Side-chain replacements in a nanobody against a helix-turn-helix protein

The target was the helix-turn-helix type 11 domain-containing protein.

Target sequence: MNIVDYIPVGYQNAVTRKQLCILTGLSDRKVRDLIADARRETPIINQQDSKGYYIPDTGSIIDMCALRRYVKQEEHRLKSIGWSLKAARRAAGDE

Starting nanobody, numbered sequentially rather than by an antibody scheme: QVQLQESGGGLVQPGGSLRLSCAASGTIENIKLAGWYRQAPGKERELVASIAKNGNSVYAESVEGRFTISRDNVKNTLYLQMNSLKPEDTAMYYCRDSFSSSWGQGTQVTVSS

Here is the predicted structure of the unmutated complex.
Amino acid sequence: MNIVDYIPVGYQNAVTRKQLCILTGLSDRKVRDLIADARRETPIINQQDSKGYYIPDTGSIIDMCALRRYVKQEEHRLKSIGWSLKAARRAAGDE
Amino acid sequence: QVQLQESGGGLVQPGGSLRLSCAASGTIENIKLAGWYRQAPGKERELVASIAKNGNSVYAESVEGRFTISRDNVKNTLYLQMNSLKPEDTAMYYCRDSFSSSWGQGTQVTVSS
Repeated sequence: MNIVDYIPVGYQNAVTRKQLCILTGLSDRKVRDLIADARRETPIINQQDSKGYYIPDTGSIIDMCALRRYVKQEEHRLKSIGWSLKAARRAAGDE
Repeated sequence: QVQLQESGGGLVQPGGSLRLSCAASGTIENIKLAGWYRQAPGKERELVASIAKNGNSVYAESVEGRFTISRDNVKNTLYLQMNSLKPEDTAMYYCRDSFSSSWGQGTQVTVSS
């Protein structure tokens, strides 16, 4: 099962996680796990506006702006994890 | 890439029925996900129904129970059966392969008394 076969291209075509469960026949837990795994290879955006998941259309300015925003959000989260990890490593005696 | 062409729109009274067709230039057996969308004047395009290769389908809440999406691999055609039509179903209807970046010209459905 490749979950990206059920995730459309373009924000205007987004599908919800509930719809993905119906389309795939899989549980909510399995769909979430497959999306997380697929994000290693393919950008999958959810704008948190009840429209759901889509793969950004590289020919769409709106989609590419959403992709750039997603990248910035993930970079910020990665920096935050790095600060927490630095403190934990210091306490453990690693650095 | 398979080209899809919409047809079957028209003028119909409230409570009436229409069946829209989406004819393919090649086989549809390899289309993994396809859908029908609609756009009313001054509104954003919205999903009406999608159907996966395995036959599973989903619908917008506004049409569930009234519309049925189907695919016929022998005729290379996707269908949207629209029953119990309402004035708010008036729109330009589009079909597409969900991985395509392009849209066809659509087929107009007008529901008025």

All structures and effects on binding described here were computed, and none was measured in a laboratory.

The first candidate made the replacements L33V in CDR1 and A52G in CDR2. Both original residues rested against the target's Tyr6, and the leucine also reached its Leu23. Predicted affinity fell sharply, so the starting design remained the parent sequence, the one on which each candidate was built. No reliable complex was obtained. Trimming two side chains around the same tyrosine may have removed too much packing, but their effects could not be separated.

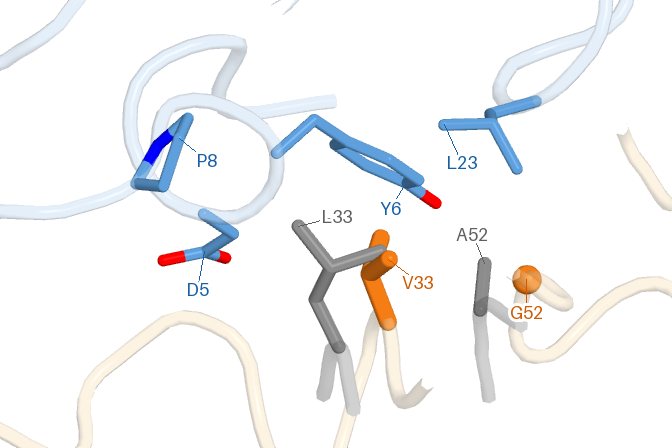
L33V and A52G, with old side chains in gray, new ones in orange, and target Asp5, Tyr6, Pro8 and Leu23 in blue. Throughout, dashed lines are the polar contacts of just the one model drawn; the text goes by what most predictions agree on, which may be fewer bonds.

Next came K32Y and V58Q. The binder's Lys32 had formed a salt bridge with target Asp5, while its Val58 lay against Gln19, Ile22 and Leu23 on a target helix. The pair was expected to reduce affinity greatly, and the binder could not be placed with confidence. A polar glutamine may have suited that largely hydrophobic patch poorly, though the bulky tyrosine could also have contributed.

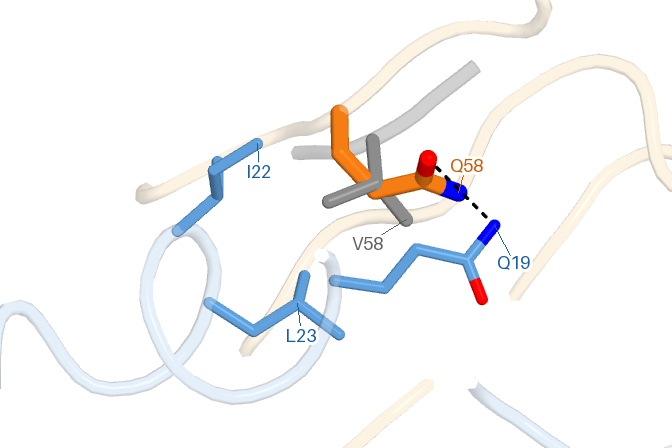
V58Q beside target Gln19, Ile22 and Leu23.

V58I changed the same helix contact and was paired with S98W in CDR3, where the serine had touched target Pro8 and shared a backbone hydrogen bond with target Val9. This candidate was inferior by the score. Its contacts were uncertain, but tryptophan was much the larger change and may have been hard to accommodate.

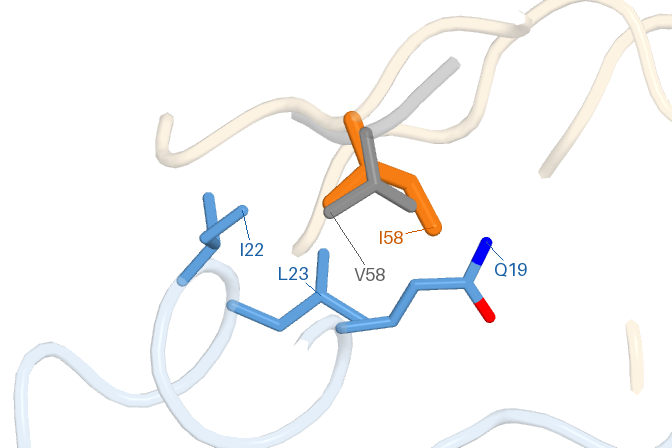
V58I with target Gln19, Ile22 and Leu23.

Y59F and F99Y exchanged aromatic residues. The binder's Tyr59 had only grazed target Gln19, whereas its Phe99 leaned on target Val4 and Asp5. Predicted affinity hardly moved, and the parent sequence was kept. The new Phe59 stayed marginal, and Tyr99 hydrogen-bonded to the backbone of target Val4 and Asp5. Those bonds may merely have repaid the cost of taking a hydroxyl out of water.

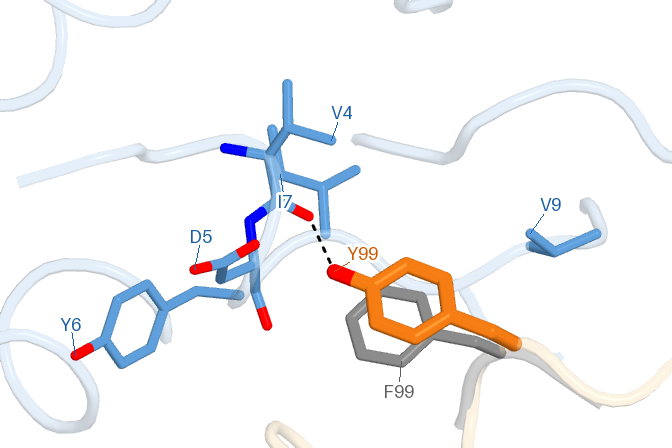
F99Y near target Val4, Asp5 and Tyr6.

V58I, on the target helix, was then combined with S101R, at a CDR3 serine that scarcely reached target Asp57. The result was about level with the parent sequence by the score and was not adopted. The binder's Ile58 kept the valine's partners, and Arg101 gained a salt bridge to target Asp57 and a hydrogen bond to target Thr58. Such polar contacts often yield little where water competes for them.

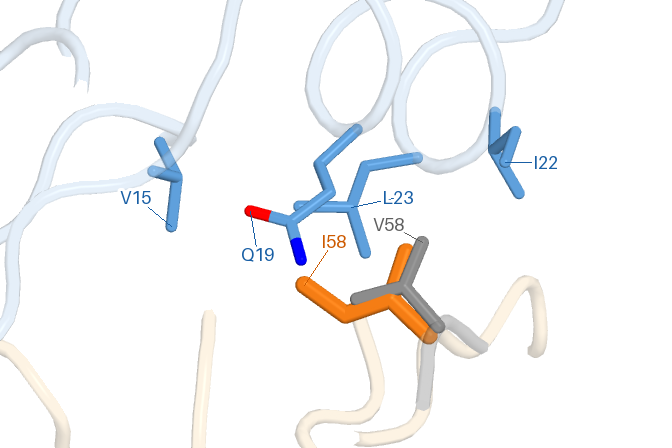
V58I among target Val15, Gln19, Ile22 and Leu23.

L33M and N54Q replaced the leucine lying on target Tyr6 and Leu23 and a CDR2 asparagine bonded to the backbone of that Leu23. Predicted affinity fell. The methionine added a contact with target Pro8, and the glutamine kept the backbone bond while also packing and hydrogen-bonding with target Tyr6. The contacts did not explain the loss, although ordering two longer, more flexible side chains may have been costly.

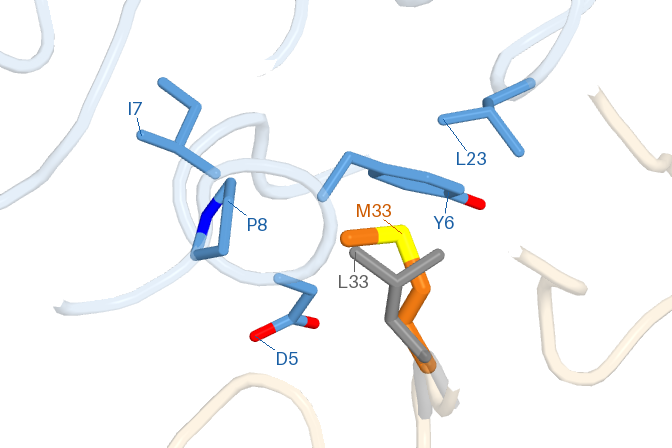
L33M with target Tyr6, Pro8 and Leu23.

In the candidate carrying N56F and F99N, the old CDR2 asparagine had hydrogen-bonded to the backbone of target Ile22 and Leu23, and the old phenylalanine had covered target Val4 and Asp5. These replacements were expected to reduce affinity. No dependable pose emerged, but a phenyl ring cannot make an amide's hydrogen bonds, which may account for part of the decline.

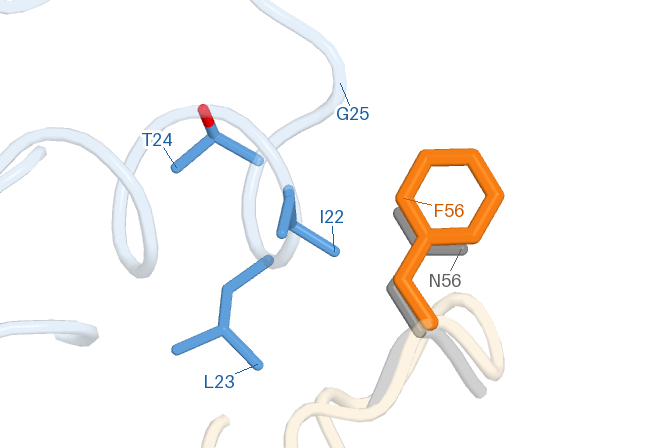
N56F next to target Ile22, Leu23, Thr24 and Gly25.

N56W, R96Y, S98D and S101R were made together. On the target, the original residues had respectively bonded to the Ile22 and Leu23 backbone, bonded to Asn13, engaged Pro8 and Val9, and brushed Asp57. The candidate was far inferior by the score and had no trustworthy binding geometry. Lost hydrogen bonds and a new charge beside the nonpolar proline were both plausible causes.

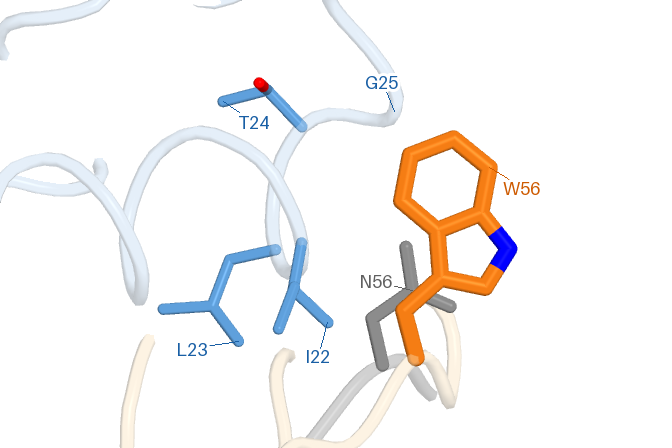
N56W beside target residues Ile22 through Gly25.

V58H and F99N altered the valine on the target helix and the phenylalanine on target Val4 and Asp5. Predicted affinity dropped, and the modelled complex was too uncertain to interpret. Histidine may have matched target Ile22 and Leu23 less well than an aliphatic side chain, though it was not tested alone.

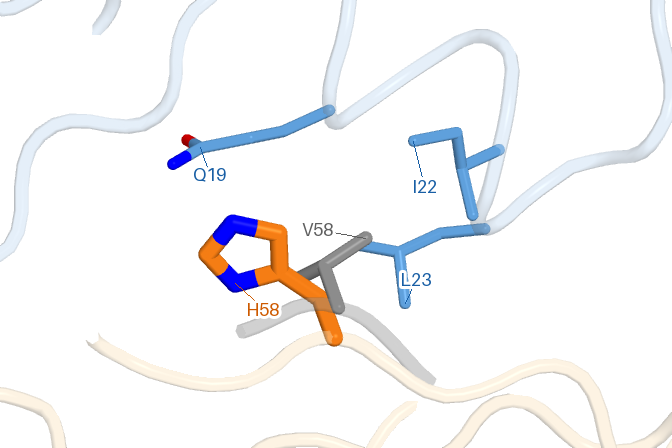
V58H facing target Gln19, Ile22 and Leu23.

N56S, S57A and V58P rewrote a CDR2 stretch along target Ile22 and Leu23, where the asparagine had supplied hydrogen bonds, the serine a faint contact and the valine packing. F99N again removed the ring from target Val4 and Asp5. A large fall in predicted affinity followed, with no credible placement of the binder. The new serine may have been too short to keep the bonds, and proline may have distorted the binder's backbone.

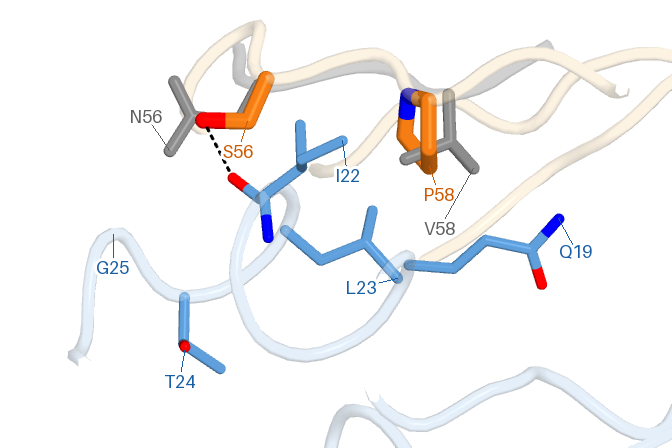
V58P and N56S with target Gln19 and Ile22 through Gly25.

L33F enlarged the residue touching target Tyr6 and Leu23, and S101N changed the serine at the edge of target Asp57. By the score, this was inferior to the parent sequence. The phenylalanine retained only the Tyr6 contact, and the asparagine skimmed target Val9 and Asp57. The binder's Ala52 now touched target Leu23, but its Asn54 and Asn56 both lost their bonds to that residue's backbone, suggesting that the ring had shifted CDR2.

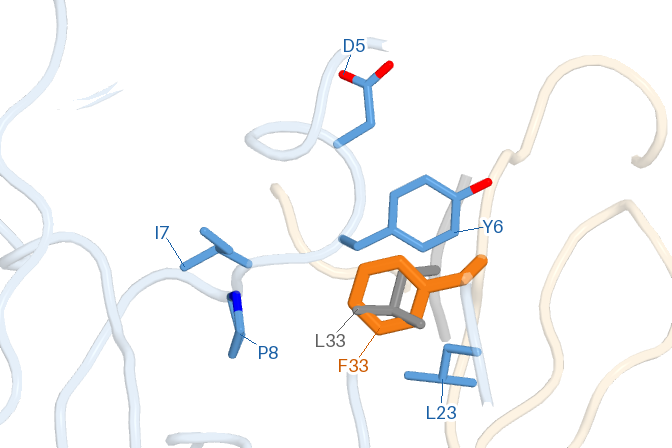
L33F near target Tyr6, Pro8 and Leu23.

Another candidate combined K32V, K53S, S57A and F99R. In the binder, Lys32 had paired with target Asp5, Lys53 had no lasting contact, Ser57 was peripheral, and Phe99 lay on target Val4 and Asp5. Predicted affinity rose, and this became the parent sequence. The new Val32 packed against target Asp5 and Tyr6, Arg99 took over the salt bridge to Asp5, and the binder's Arg96 gained a hydrogen bond to the backbone of target Val9. The other two replacements left contacts unchanged. Supplying the charge from CDR3 may have freed position 32 for nonpolar packing, but no single replacement could be credited.

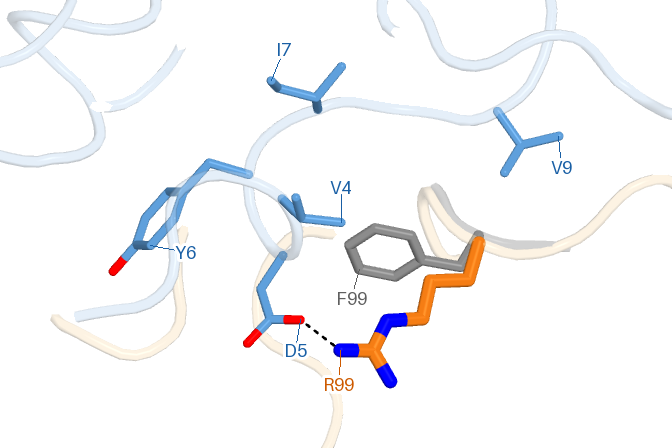
F99R with target Val4, Asp5 and Tyr6.

A57T and S101T put threonine at two lightly engaged positions, one near target Ile22 and Leu23 and the other near target Asp57. Predicted affinity was essentially unchanged, and the parent sequence stood. The binder's Thr57 remained peripheral, while Thr101 settled against the aspartate, apparently too small a gain to matter in this pairing.

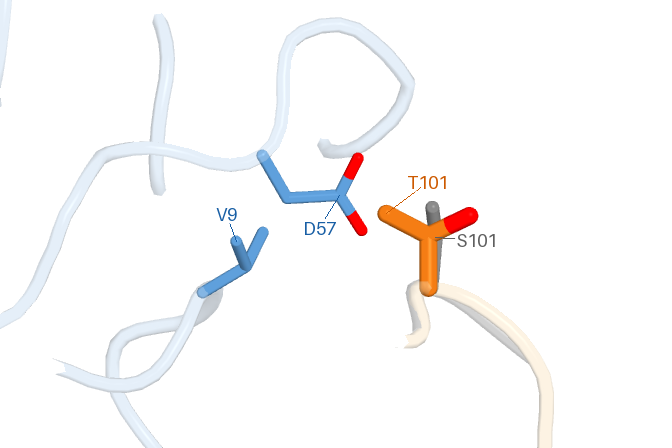
S101T beside target Val9 and Asp57.

V58I was then joined with S101T, changing the valine on the target helix and the serine just within reach of target Asp57. The combination was expected to enhance affinity and was carried forward. The isoleucine lay on target Gln19, Ile22 and Leu23, and the threonine pressed against Asp57. An extra carbon at each site may have tightened the fit. Each replacement had earlier appeared in a neutral pair, so neither could be singled out.

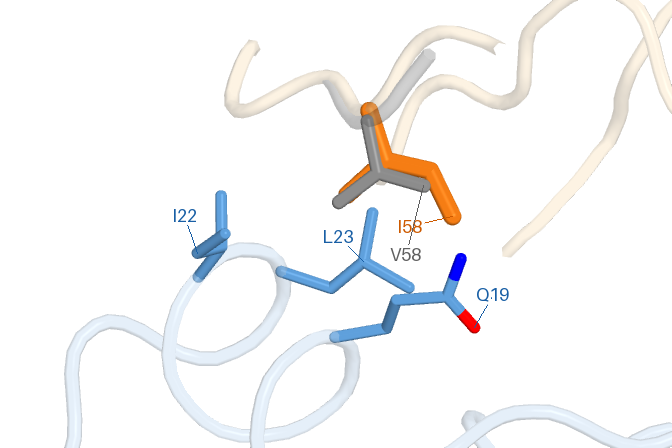
V58I against target Gln19, Ile22 and Leu23.

L33Q and N54D replaced the leucine on target Tyr6 and Leu23 and the asparagine bonded to the Leu23 backbone. Predicted affinity fell steeply. The glutamine kept the same neighbors, but the aspartate lost the bond. Elsewhere the binder's Ala52, Arg96 and Ser98 gained interactions with target Leu23, Asn13 and Asp5 respectively, without making up the difference. Likely costs were a polar amide in a hydrophobic site and a carboxylate unable to donate a hydrogen bond to a backbone carbonyl.

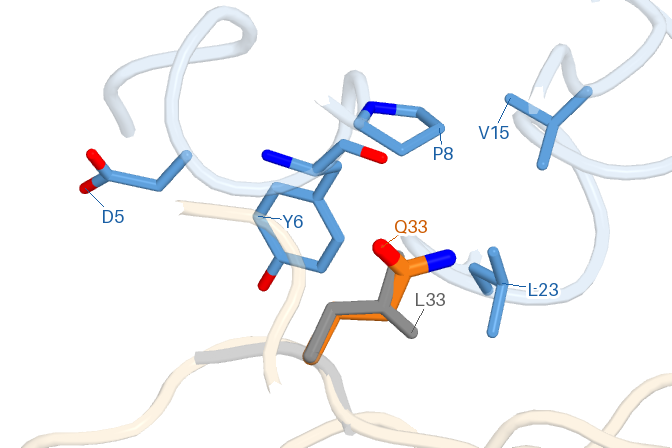
L33Q among target Tyr6, Pro8, Val15 and Leu23.

N56F and R96Y removed the asparagine bonded to the backbone of target Ile22 and Leu23, and the arginine that bonded to target Val9 and rested on Asn13. The candidate was much inferior by the score. The phenylalanine lay across target Leu23, Thr24 and Gly25, and the tyrosine found no stable partner, although the binder's framework Tyr37 gained a bond to the backbone of target Asn13. Ring packing seemed a poor substitute for the lost hydrogen bonds.

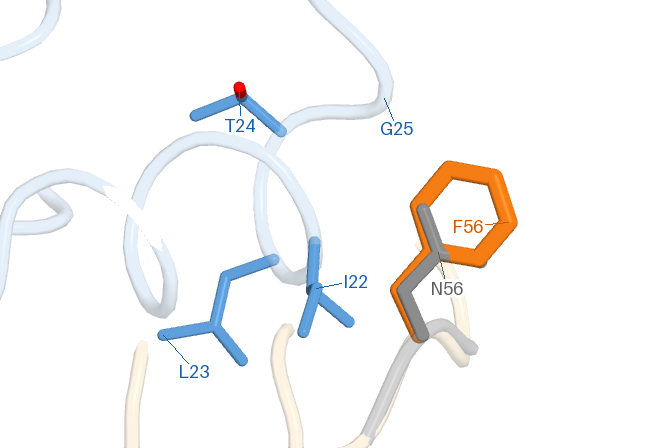
N56F with target Ile22, Leu23, Thr24 and Gly25.

V32L, L33W, I58Y and R96Y spanned all three CDRs. On the target, the two CDR1 residues had covered Asp5, Tyr6 and Leu23, the isoleucine had met Gln19, Ile22 and Leu23, and the arginine had held Val9 and Asn13. This set was expected to reduce affinity severely, and it gave no reliable pose. Enlarging three packed side chains may have crowded the interface, on top of losing the arginine's bond.

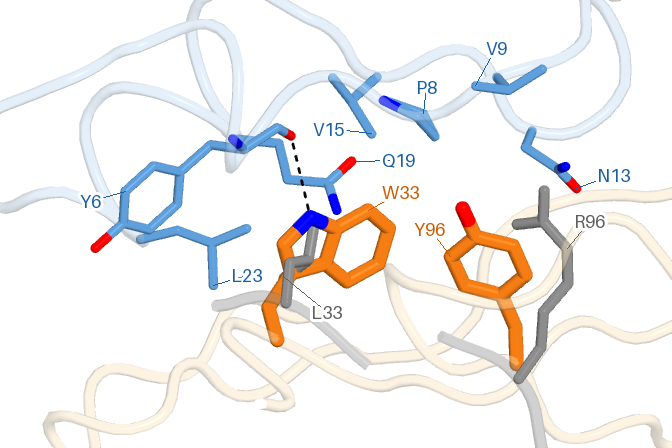
L33W and R96Y with target Tyr6, Val9, Asn13 and Leu23.

L33V shortened the leucine on target Tyr6 and Leu23, while S98Y enlarged the serine beside target Pro8 and Val9. Predicted affinity rose, and both replacements were kept. The valine preserved both of the leucine's contacts. The tyrosine retained the backbone bond to target Val9 and spread over target Tyr6, Pro8 and Val15. Its ring probably buried more nonpolar surface, perhaps in room left by the smaller valine. That would fit the very different result of L33V alongside A52G, though neither replacement was isolated.

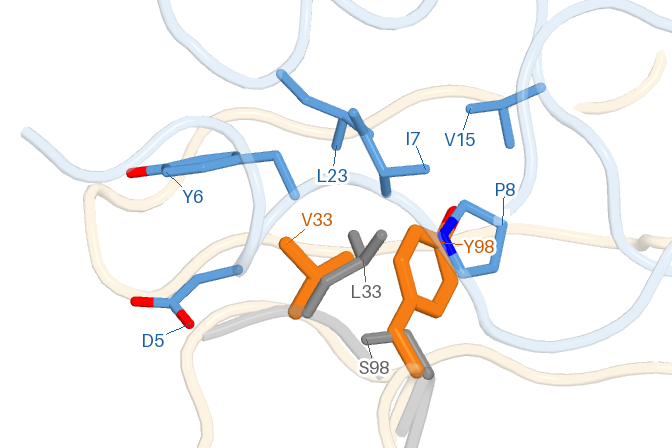
S98Y and L33V with target Tyr6, Pro8, Val15 and Leu23.

That candidate was the best overall and far superior to the start by the score, with a confidently predicted interface. It carried K32V, L33V, K53S, S57A, V58I, S98Y, F99R and S101T.

Final sequence: QVQLQESGGGLVQPGGSLRLSCAASGTIENIVVAGWYRQAPGKERELVASIASNGNAIYAESVEGRFTISRDNVKNTLYLQMNSLKPEDTAMYYCRDYRSTSWGQGTQVTVSS

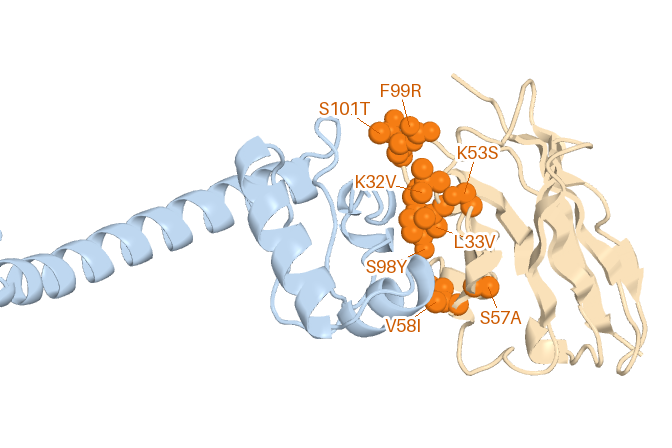
The final complex, with the target in pale blue, the binder in pale orange, and side chains that differ from the start as orange spheres.

The predictions favored a binder that covered the target's nonpolar surface with closely fitting side chains. That meant valines at 32 and 33 and alanine at 52 around target Tyr6, isoleucine at 58 on target Gln19, Ile22 and Leu23, and tyrosine at 98 over target Tyr6, Pro8 and Val15. They also favored hydrogen-bond donors for the target's backbone: the binder's Asn54 and Asn56 at target Ile22 and Leu23, and its Arg96 at target Val9. Threonine at 101 added packing on target Asp57. Arginine at 99 belonged to a favorable set, but its salt bridge was not among the final contacts.

The predictions disfavored every candidate that replaced the binder's Asn54, Asn56 or Arg96, as well as those with aromatic, polar or long flexible residues at 33 or 58, or proline at 58. Additional polar contacts from positions 99 and 101 did not reliably raise predicted affinity. Because replacements were always made in groups, these preferences remained inferences from combinations.